Target, the sulfur carrier protein of Vibrio gazogenes: MEKISLVPSVVMMIAMTREDEMNIQIMLNEAVYTFPAGITLAQVISQLHLPEQGCVFALNEQVMTKSRWSQVMLNDGDQISLFQVIAGG

Starting binder, a 92-residue minibinder: SYEEEVDEIEEQVDEVMEEIEEAVAEAEADPSKAPELEPKWLEGLQRMNRLFMRLKKIRLAEVSPRIRRKIKRLKRRIKRKKISLIDFINQQ

This is the structural model for those sequences.
Amino acid sequence: MEKISLVPSVVMMIAMTREDEMNIQIMLNEAVYTFPAGITLAQVISQLHLPEQGCVFALNEQVMTKSRWSQVMLNDGDQISLFQVIAGG
Amino acid sequence: SYEEEVDEIEEQVDEVMEEIEEAVAEAEADPSKAPELEPKWLEGLQRMNRLFMRLKKIRLAEVSPRIRRKIKRLKRRIKRKKISLIDFINQQ
Repeated sequence: MEKISLVPSVVMMIAMTREDEMNIQIMLNEAVYTFPAGITLAQVISQLHLPEQGCVFALNEQVMTKSRWSQVMLNDGDQISLFQVIAGG
Repeated sequence: SYEEEVDEIEEQVDEVMEEIEEAVAEAEADPSKAPELEPKWLEGLQRMNRLFMRLKKIRLAEVSPRIRRKIKRLKRRIKRKKISLIDFINQQ
């Protein structure tokens, strides 16, 4: 039966959508950045070379202590706020 | 005028400093309240950033030496409060 014989292989290839390859957009203060889905806050901090001392990170208005950075996966549209001592002066 | 804007900024600096100190004092008196006070600390940081940026946009060549000195003092007050508040938040 032709329809049944196509089920496993073709369905898996069709279910491999571009959404599994999607990037996400994150707001850092007032700037937008694009990252692969599944990225953590720790990885964003590392890739953007953001400060790890003398600052506060908030994710969607919730403070993220350093111990949580590697455990928090970001979602599309997440808002990260970085508060530092030296903000341009 | 820039002098009137600096006076307004100073008043708002005094107000935000008082609100921050009250929220910090409340959390120091009852540490279990820290999660519900956290938004006030973050709002305080945001307000200080906006006030600092308003001071930064003032053209120092267009104000008297007296007002220029007041701007520098206000910037220093904001910076010192941000240091203490950031340290406080990280200790919670």

The site takes in target strand residues Cys55, Val56, Ala58, Val63, Phe83 and Gln84, with Glu61 and Val85 in loops. The binder meets it with helices 2 and 3. All structures and binding effects here are computed, and none is measured in a laboratory. Each mutant is made from the best design so far, called the parent sequence.

## Mutant 1: Leu42→Pro and Ile89→Thr

All told, the variant with Leu42→Pro and Ile89→Thr is predicted to bind far more weakly. It cannot be placed reliably on the target. In the parent sequence, Leu42 of helix 2 nestles among target Ala58, Glu61, Val63 and Phe83, while Ile89 of helix 3 covers target Val56 and Val63. Proline can distort a helix and threonine offers less nonpolar surface, so either could be responsible.

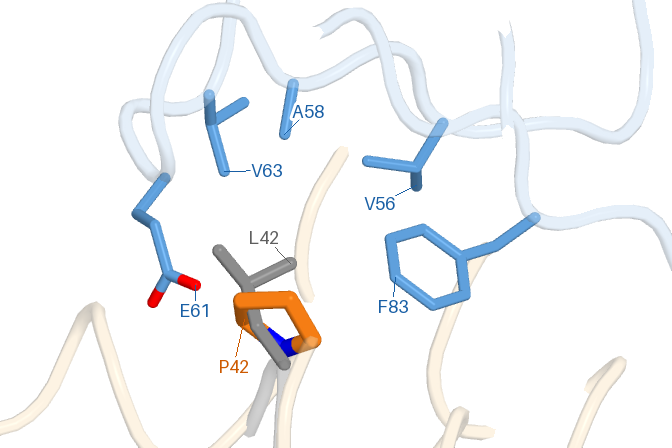
Leu42→Pro laid onto the parent pose near target Ala58, Glu61, Val63 and Phe83, with the old side chain gray, the new one orange and target residues blue. Each close-up shows one of several predicted models, with close polar atoms joined by dashes; the text goes by what most predictions agree on, which may be fewer bonds.

## Mutant 2: Lys82→Asn

The predicted outcome of Lys82→Asn, in helix 3, is a gain in binding. Lysine hydrogen-bonds to the backbone of target Gln84. Asparagine instead bonds to the backbone of target Ile86 and rests against that residue. Binder Lys79 also gains contact with target Ile86 and a hydrogen bond to the backbone of target Gly88. The short amide probably helps settle the target's C-terminal tail against the helix. The change is carried forward.

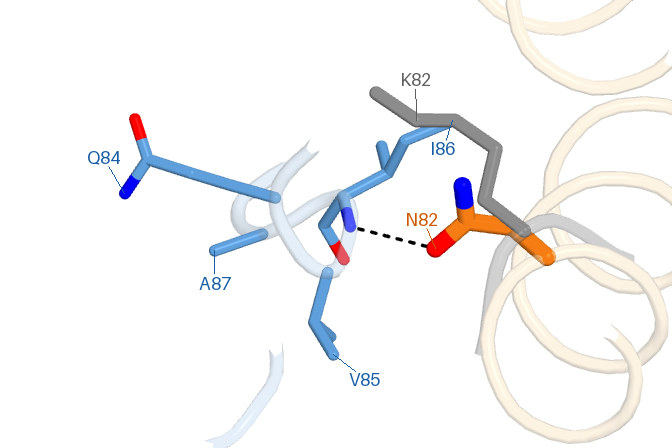
Lys82→Asn beside target Gln84, Val85 and Ile86.

## Mutant 3: Ile20→Val and Asn90→Asp

Together, Ile20→Val and Asn90→Asp are expected to weaken binding greatly. No dependable complex emerges. Ile20, in helix 1, has no lasting target contact, whereas Asn90, in helix 3, hydrogen-bonds to the backbone of target Cys55. Aspartate adds a charge and cannot donate a side-chain hydrogen bond. That makes it the likelier cause, though valine might disturb the binder's own fold.

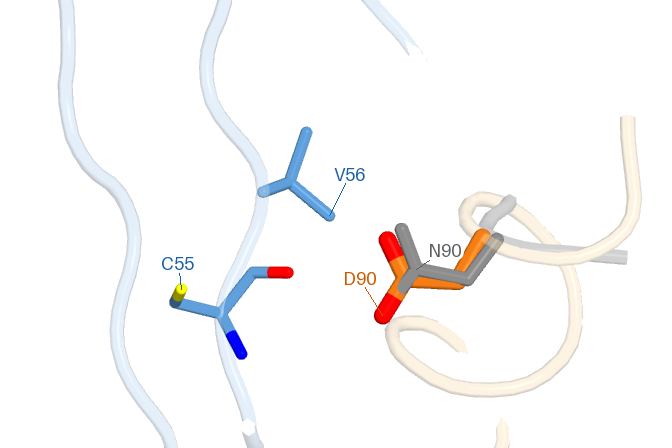
Asn90→Asp laid onto the parent pose near target Cys55 and Val56.

## Mutant 4: Leu45→Trp and Ile78→Met

The binder is changed by Leu45→Trp and Ile78→Met, and what follows is severe impairment of predicted binding. The mutant's position on the target is unresolved. In the parent sequence, Leu45 of helix 2 lies against target Phe83, and Ile78 of helix 3 only grazes target Ile86. Tryptophan may be too bulky beside Phe83, but its effect cannot be separated from methionine's.

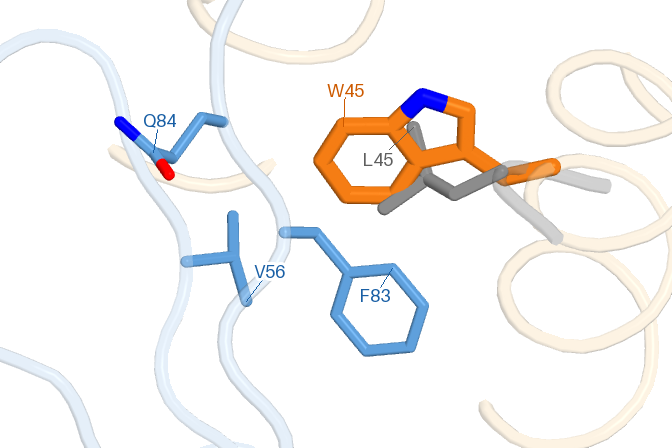
Leu45→Trp laid onto the parent pose near target Val56, Phe83 and Gln84.

## Mutant 5: Phe52→Lys and Lys56→Glu

The variant with Phe52→Lys and Lys56→Glu, both in helix 2, engages the target far less strongly than the parent sequence in the model. Phe52 lies against target Ile86 and Gly89, while its replacement hydrogen-bonds to the backbone of target Ile86 and Gly88. Position 56 only brushes the tail with either residue. Binder Leu42 loses target Ala58 and Glu61, and binder Lys79 loses target Ile86. The new hydrogen bonds may be poor compensation for the ring's nonpolar surface, though glutamate could also contribute.

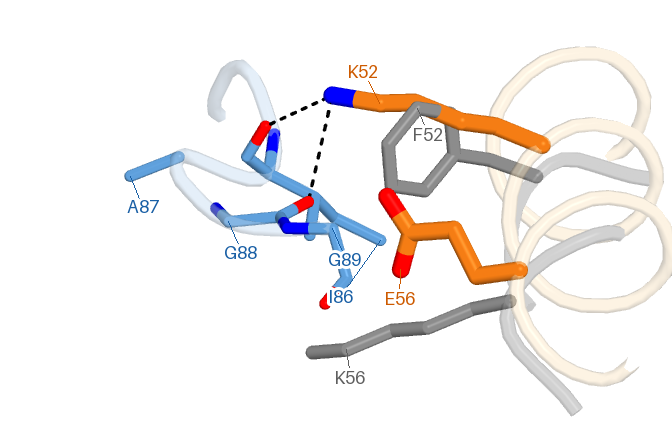
Phe52→Lys and Lys56→Glu beside target Ile86, Gly88 and Gly89.

## Mutant 6: Glu38→Met and Lys75→Glu

If we introduce Glu38→Met and Lys75→Glu, we see much looser predicted binding. The binding arrangement becomes uncertain. Glu38, in helix 2, touches target Val63 and hydrogen-bonds to its backbone, a bond methionine is poorly equipped to make. Lys75, in helix 3, rests on target Gly89, whose terminal carboxylate could repel a glutamate. Either change may matter.

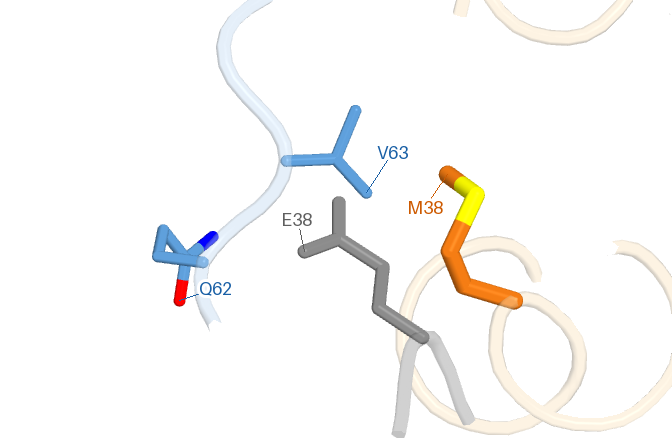
Glu38→Met near target Gln62 and Val63.

## Mutant 7: Leu45→Asp

All told, the Leu45→Asp variant is computed to bind far more weakly. This change alone leaves the binder without a trustworthy placement. Aspartate probably fails to replace leucine's nonpolar contact with target Phe83, since its charge is costly to bury beside an aromatic ring. It also favors a helix less.

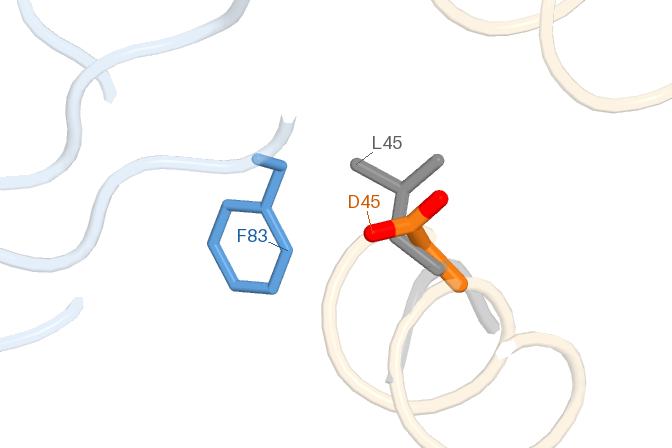
Leu45→Asp laid onto the parent pose near target Phe83.

## Mutant 8: Glu38→Tyr

The outcome of Glu38→Tyr is a large loss of predicted binding. Tyrosine still touches target Val63, but the backbone hydrogen bond disappears. Binder Leu42 loses target Ala58, while binder Asn82 gains target Val85. Contact with Val63 seems insufficient here without the bond, which the carboxylate presumably accepts from the backbone NH.

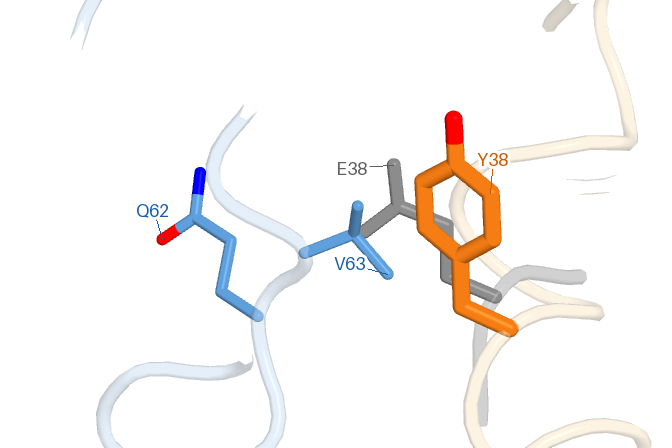
Glu38→Tyr beside target Gln62 and Val63.

## Mutant 9: Leu42→Tyr and Gln46→Phe

Leu42→Tyr with Gln46→Phe is expected to weaken binding sharply. The model finds no convincing fit. Leu42 and Gln46 sit one turn apart on helix 2, and both touch target Phe83. Aromatic rings at these positions may crowd that residue, especially at 42, where leucine is already closely surrounded.

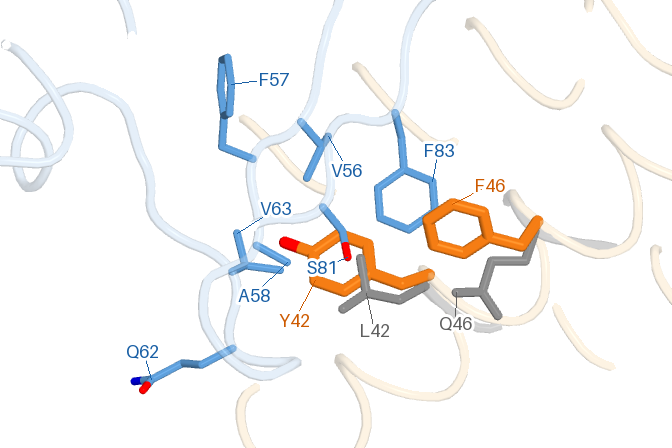
Leu42→Tyr and Gln46→Phe laid onto the parent pose near target Ala58, Val63, Ser81 and Phe83.

## Mutant 10: Glu21→Asp and Gln46→Arg

The binder is changed by Glu21→Asp and Gln46→Arg, and what follows is enhancement of predicted binding. Position 21, in helix 1, has no persistent target contact before or after. Arg46 keeps glutamine's contact with target Phe83 and adds a salt bridge to target Glu61 and a hydrogen bond to target Ser81. Its reach and positive charge suit this polar rim, but the pairing leaves its share of the gain unknown. Both changes are carried forward.

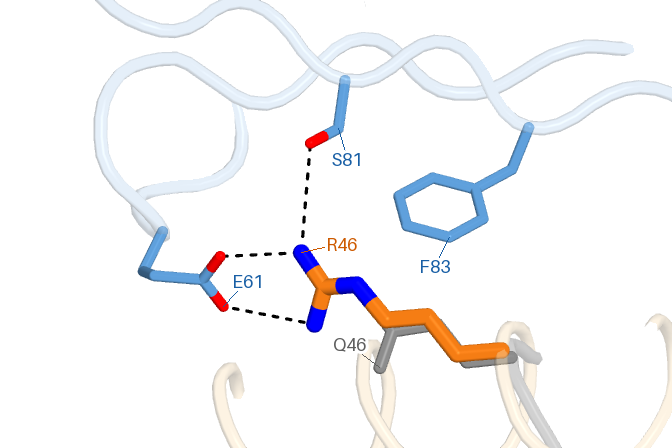
Gln46→Arg beside target Glu61, Ser81 and Phe83.

## Mutant 11: Gln12→Glu and Ile83→Lys

The variant with Gln12→Glu and Ile83→Lys is predicted to engage the target more strongly than the parent sequence. Neither residue at position 12, in helix 1, holds a target contact. In helix 3, Lys83 leans on target Val85 as isoleucine does, probably through its hydrocarbon stem. The contacts do not explain the gain. Both changes join the parent sequence.

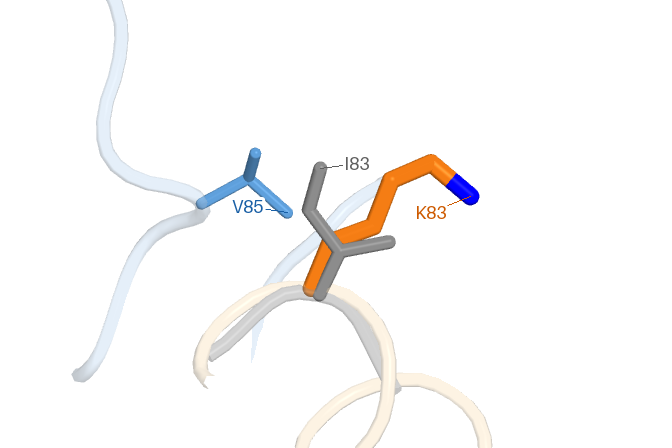
Ile83→Lys beside target Val85.

## Mutant 12: Leu45→Glu and Arg46→Trp

If we introduce Leu45→Glu and Arg46→Trp, the model gives far looser binding. No reliable docking remains. Both original residues touch target Phe83, and Arg46 also pairs with target Glu61, which tryptophan cannot do by charge. The result with aspartate at 45 suggests that glutamate there could be enough to cause the loss.

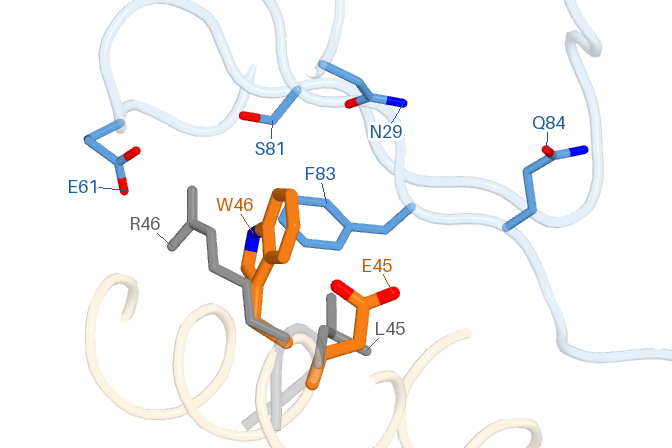
Leu45→Glu and Arg46→Trp laid onto the parent pose near target Glu61, Ser81 and Phe83.

## Mutant 13: Glu38→Lys and Lys56→Val

All told, the variant with Glu38→Lys and Lys56→Val is predicted to bind much more weakly. Lys38 keeps contact with target Val63 but loses the backbone hydrogen bond, as tyrosine does. Val56 of the binder skims target Gly89 just as lysine does. This points toward position 38, where a lysine amine cannot stand in for a hydrogen-bond acceptor, though the change is not tested alone.

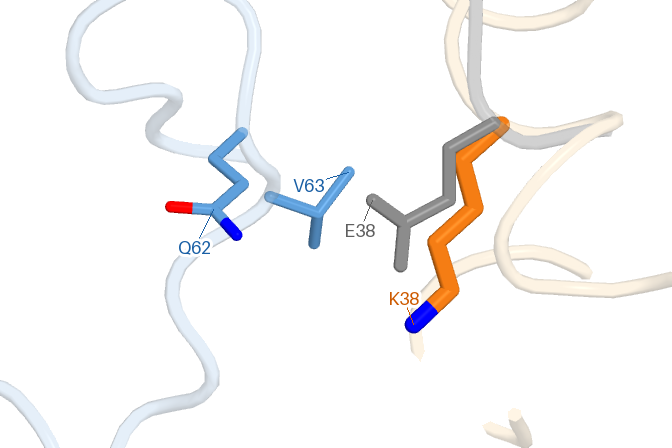
Glu38→Lys beside target Gln62 and Val63.

## Mutant 14: Asn82→Leu

The computed outcome of Asn82→Leu is a loss of binding. Leucine still touches target Ile86, but its side chain cannot hydrogen-bond to that residue's backbone. Binder Lys79 loses target Ile86, and binder Ile86 loses target Val85. Together with Mutant 2, this suggests that asparagine's bond helps position the tail for its neighbors.

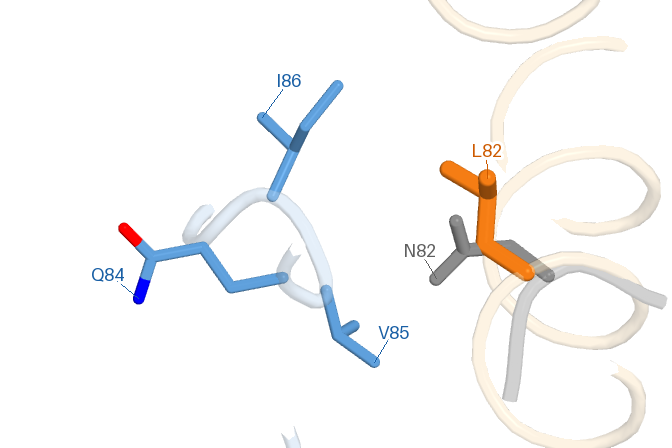
Asn82→Leu beside target Gln84, Val85 and Ile86.

## Mutant 15: Leu42→Ile and Leu45→Ile

Leu42→Ile and Leu45→Ile together are expected to weaken binding. Ile42 retains target Glu61, Val63 and Phe83 but no longer reaches Ala58, and Ile45 retains target Phe83. Size and hydrophobicity are preserved, so shape is the likely issue: isoleucine branches closer to the backbone. The cost cannot be assigned to either position.

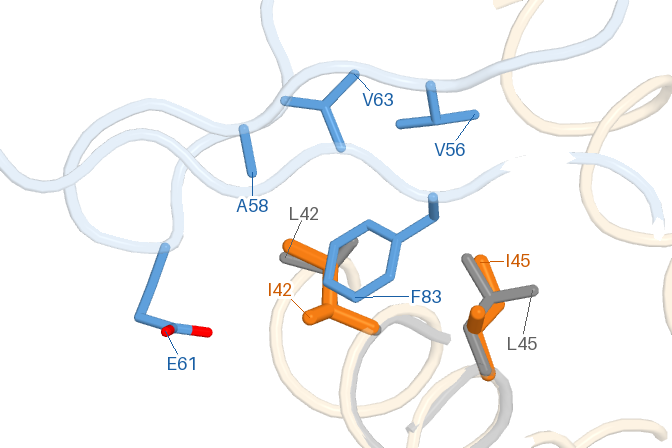
Leu42→Ile and Leu45→Ile beside target Ala58, Glu61, Val63 and Phe83.

## Mutant 16: Lys56→Pro

The binder is changed by Lys56→Pro, with essentially no net effect on predicted binding. Lysine's faint contact with target Gly89 disappears and seems dispensable. This tolerance supports, without proving, the idea that positions 52 and 38 drive the losses in Mutants 5 and 13. The parent sequence keeps Lys56.

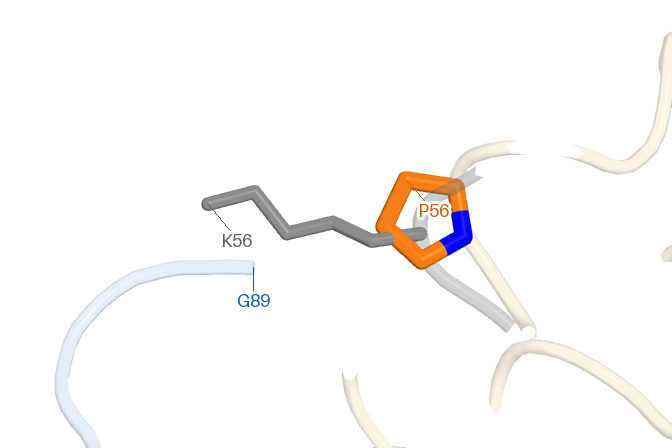
Lys56→Pro near target Gly89.

## Mutant 17: Arg46→Ser

In the model, the Arg46→Ser variant engages the target about as strongly as the parent sequence. Serine gives up the salt bridge to target Glu61 and hardly reaches target Phe83. The contacts do not explain why this costs so little, although exposed salt bridges often contribute only modestly. The bridge is therefore a doubtful explanation for Mutant 10's gain. The parent sequence keeps Arg46.

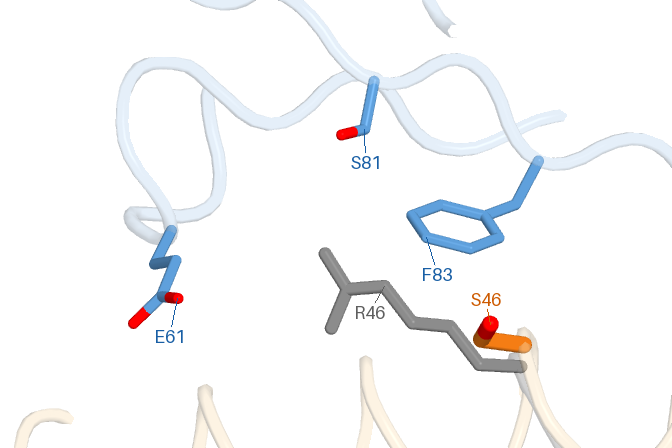
Arg46→Ser beside target Glu61, Ser81 and Phe83.

## The final design

The best design is Mutant 11, which carries Gln12→Glu, Glu21→Asp, Gln46→Arg, Lys82→Asn and Ile83→Lys. It is predicted to bind far better than the starting binder, and its interface is modelled with confidence.

Final sequence: SYEEEVDEIEEEVDEVMEEIDEAVAEAEADPSKAPELEPKWLEGLRRMNRLFMRLKKIRLAEVSPRIRRKIKRLKRRIKRKNKSLIDFINQQ

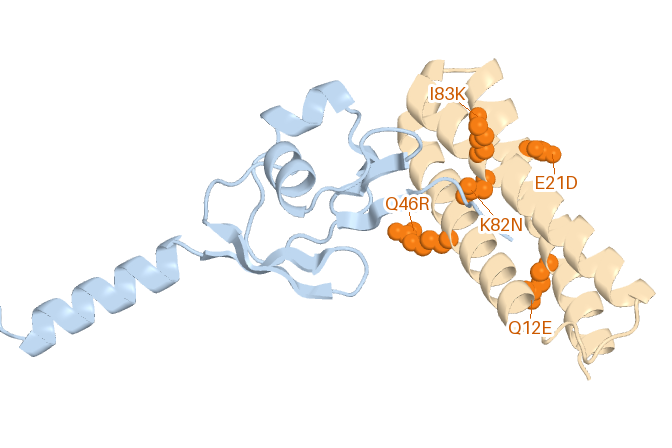
The whole final complex, with the target pale blue, the binder pale orange and the side chains that differ from the start as orange spheres.

## What this target wants

The predictions favor a close-fitting nonpolar center, with leucines at binder positions 42 and 45 against target Phe83 and Leu42 also reaching target Ala58 and Val63. Binder Ile86 and Ile89 extend this surface over target Val56, though neither is tested alone.

Around that center, the predictions favor side chains that hydrogen-bond to the target backbone. The clearest cases are Glu38 with target Val63 and Asn82 with target Ile86, while the evidence for Asn90 with target Cys55 is less direct. Binder Phe52, Lys75 and Lys79 line the target's tail and appear worth keeping. There is more freedom at 46, where arginine and serine perform alike, and at 56, which tolerates proline.

The predictions argue against aspartate at 45 and against giving up the hydrogen bonds at 38 and 82. Paired changes also suggest avoiding glutamate at 45, lysine at 52, and proline, aromatic rings or isoleucine in place of the central leucines.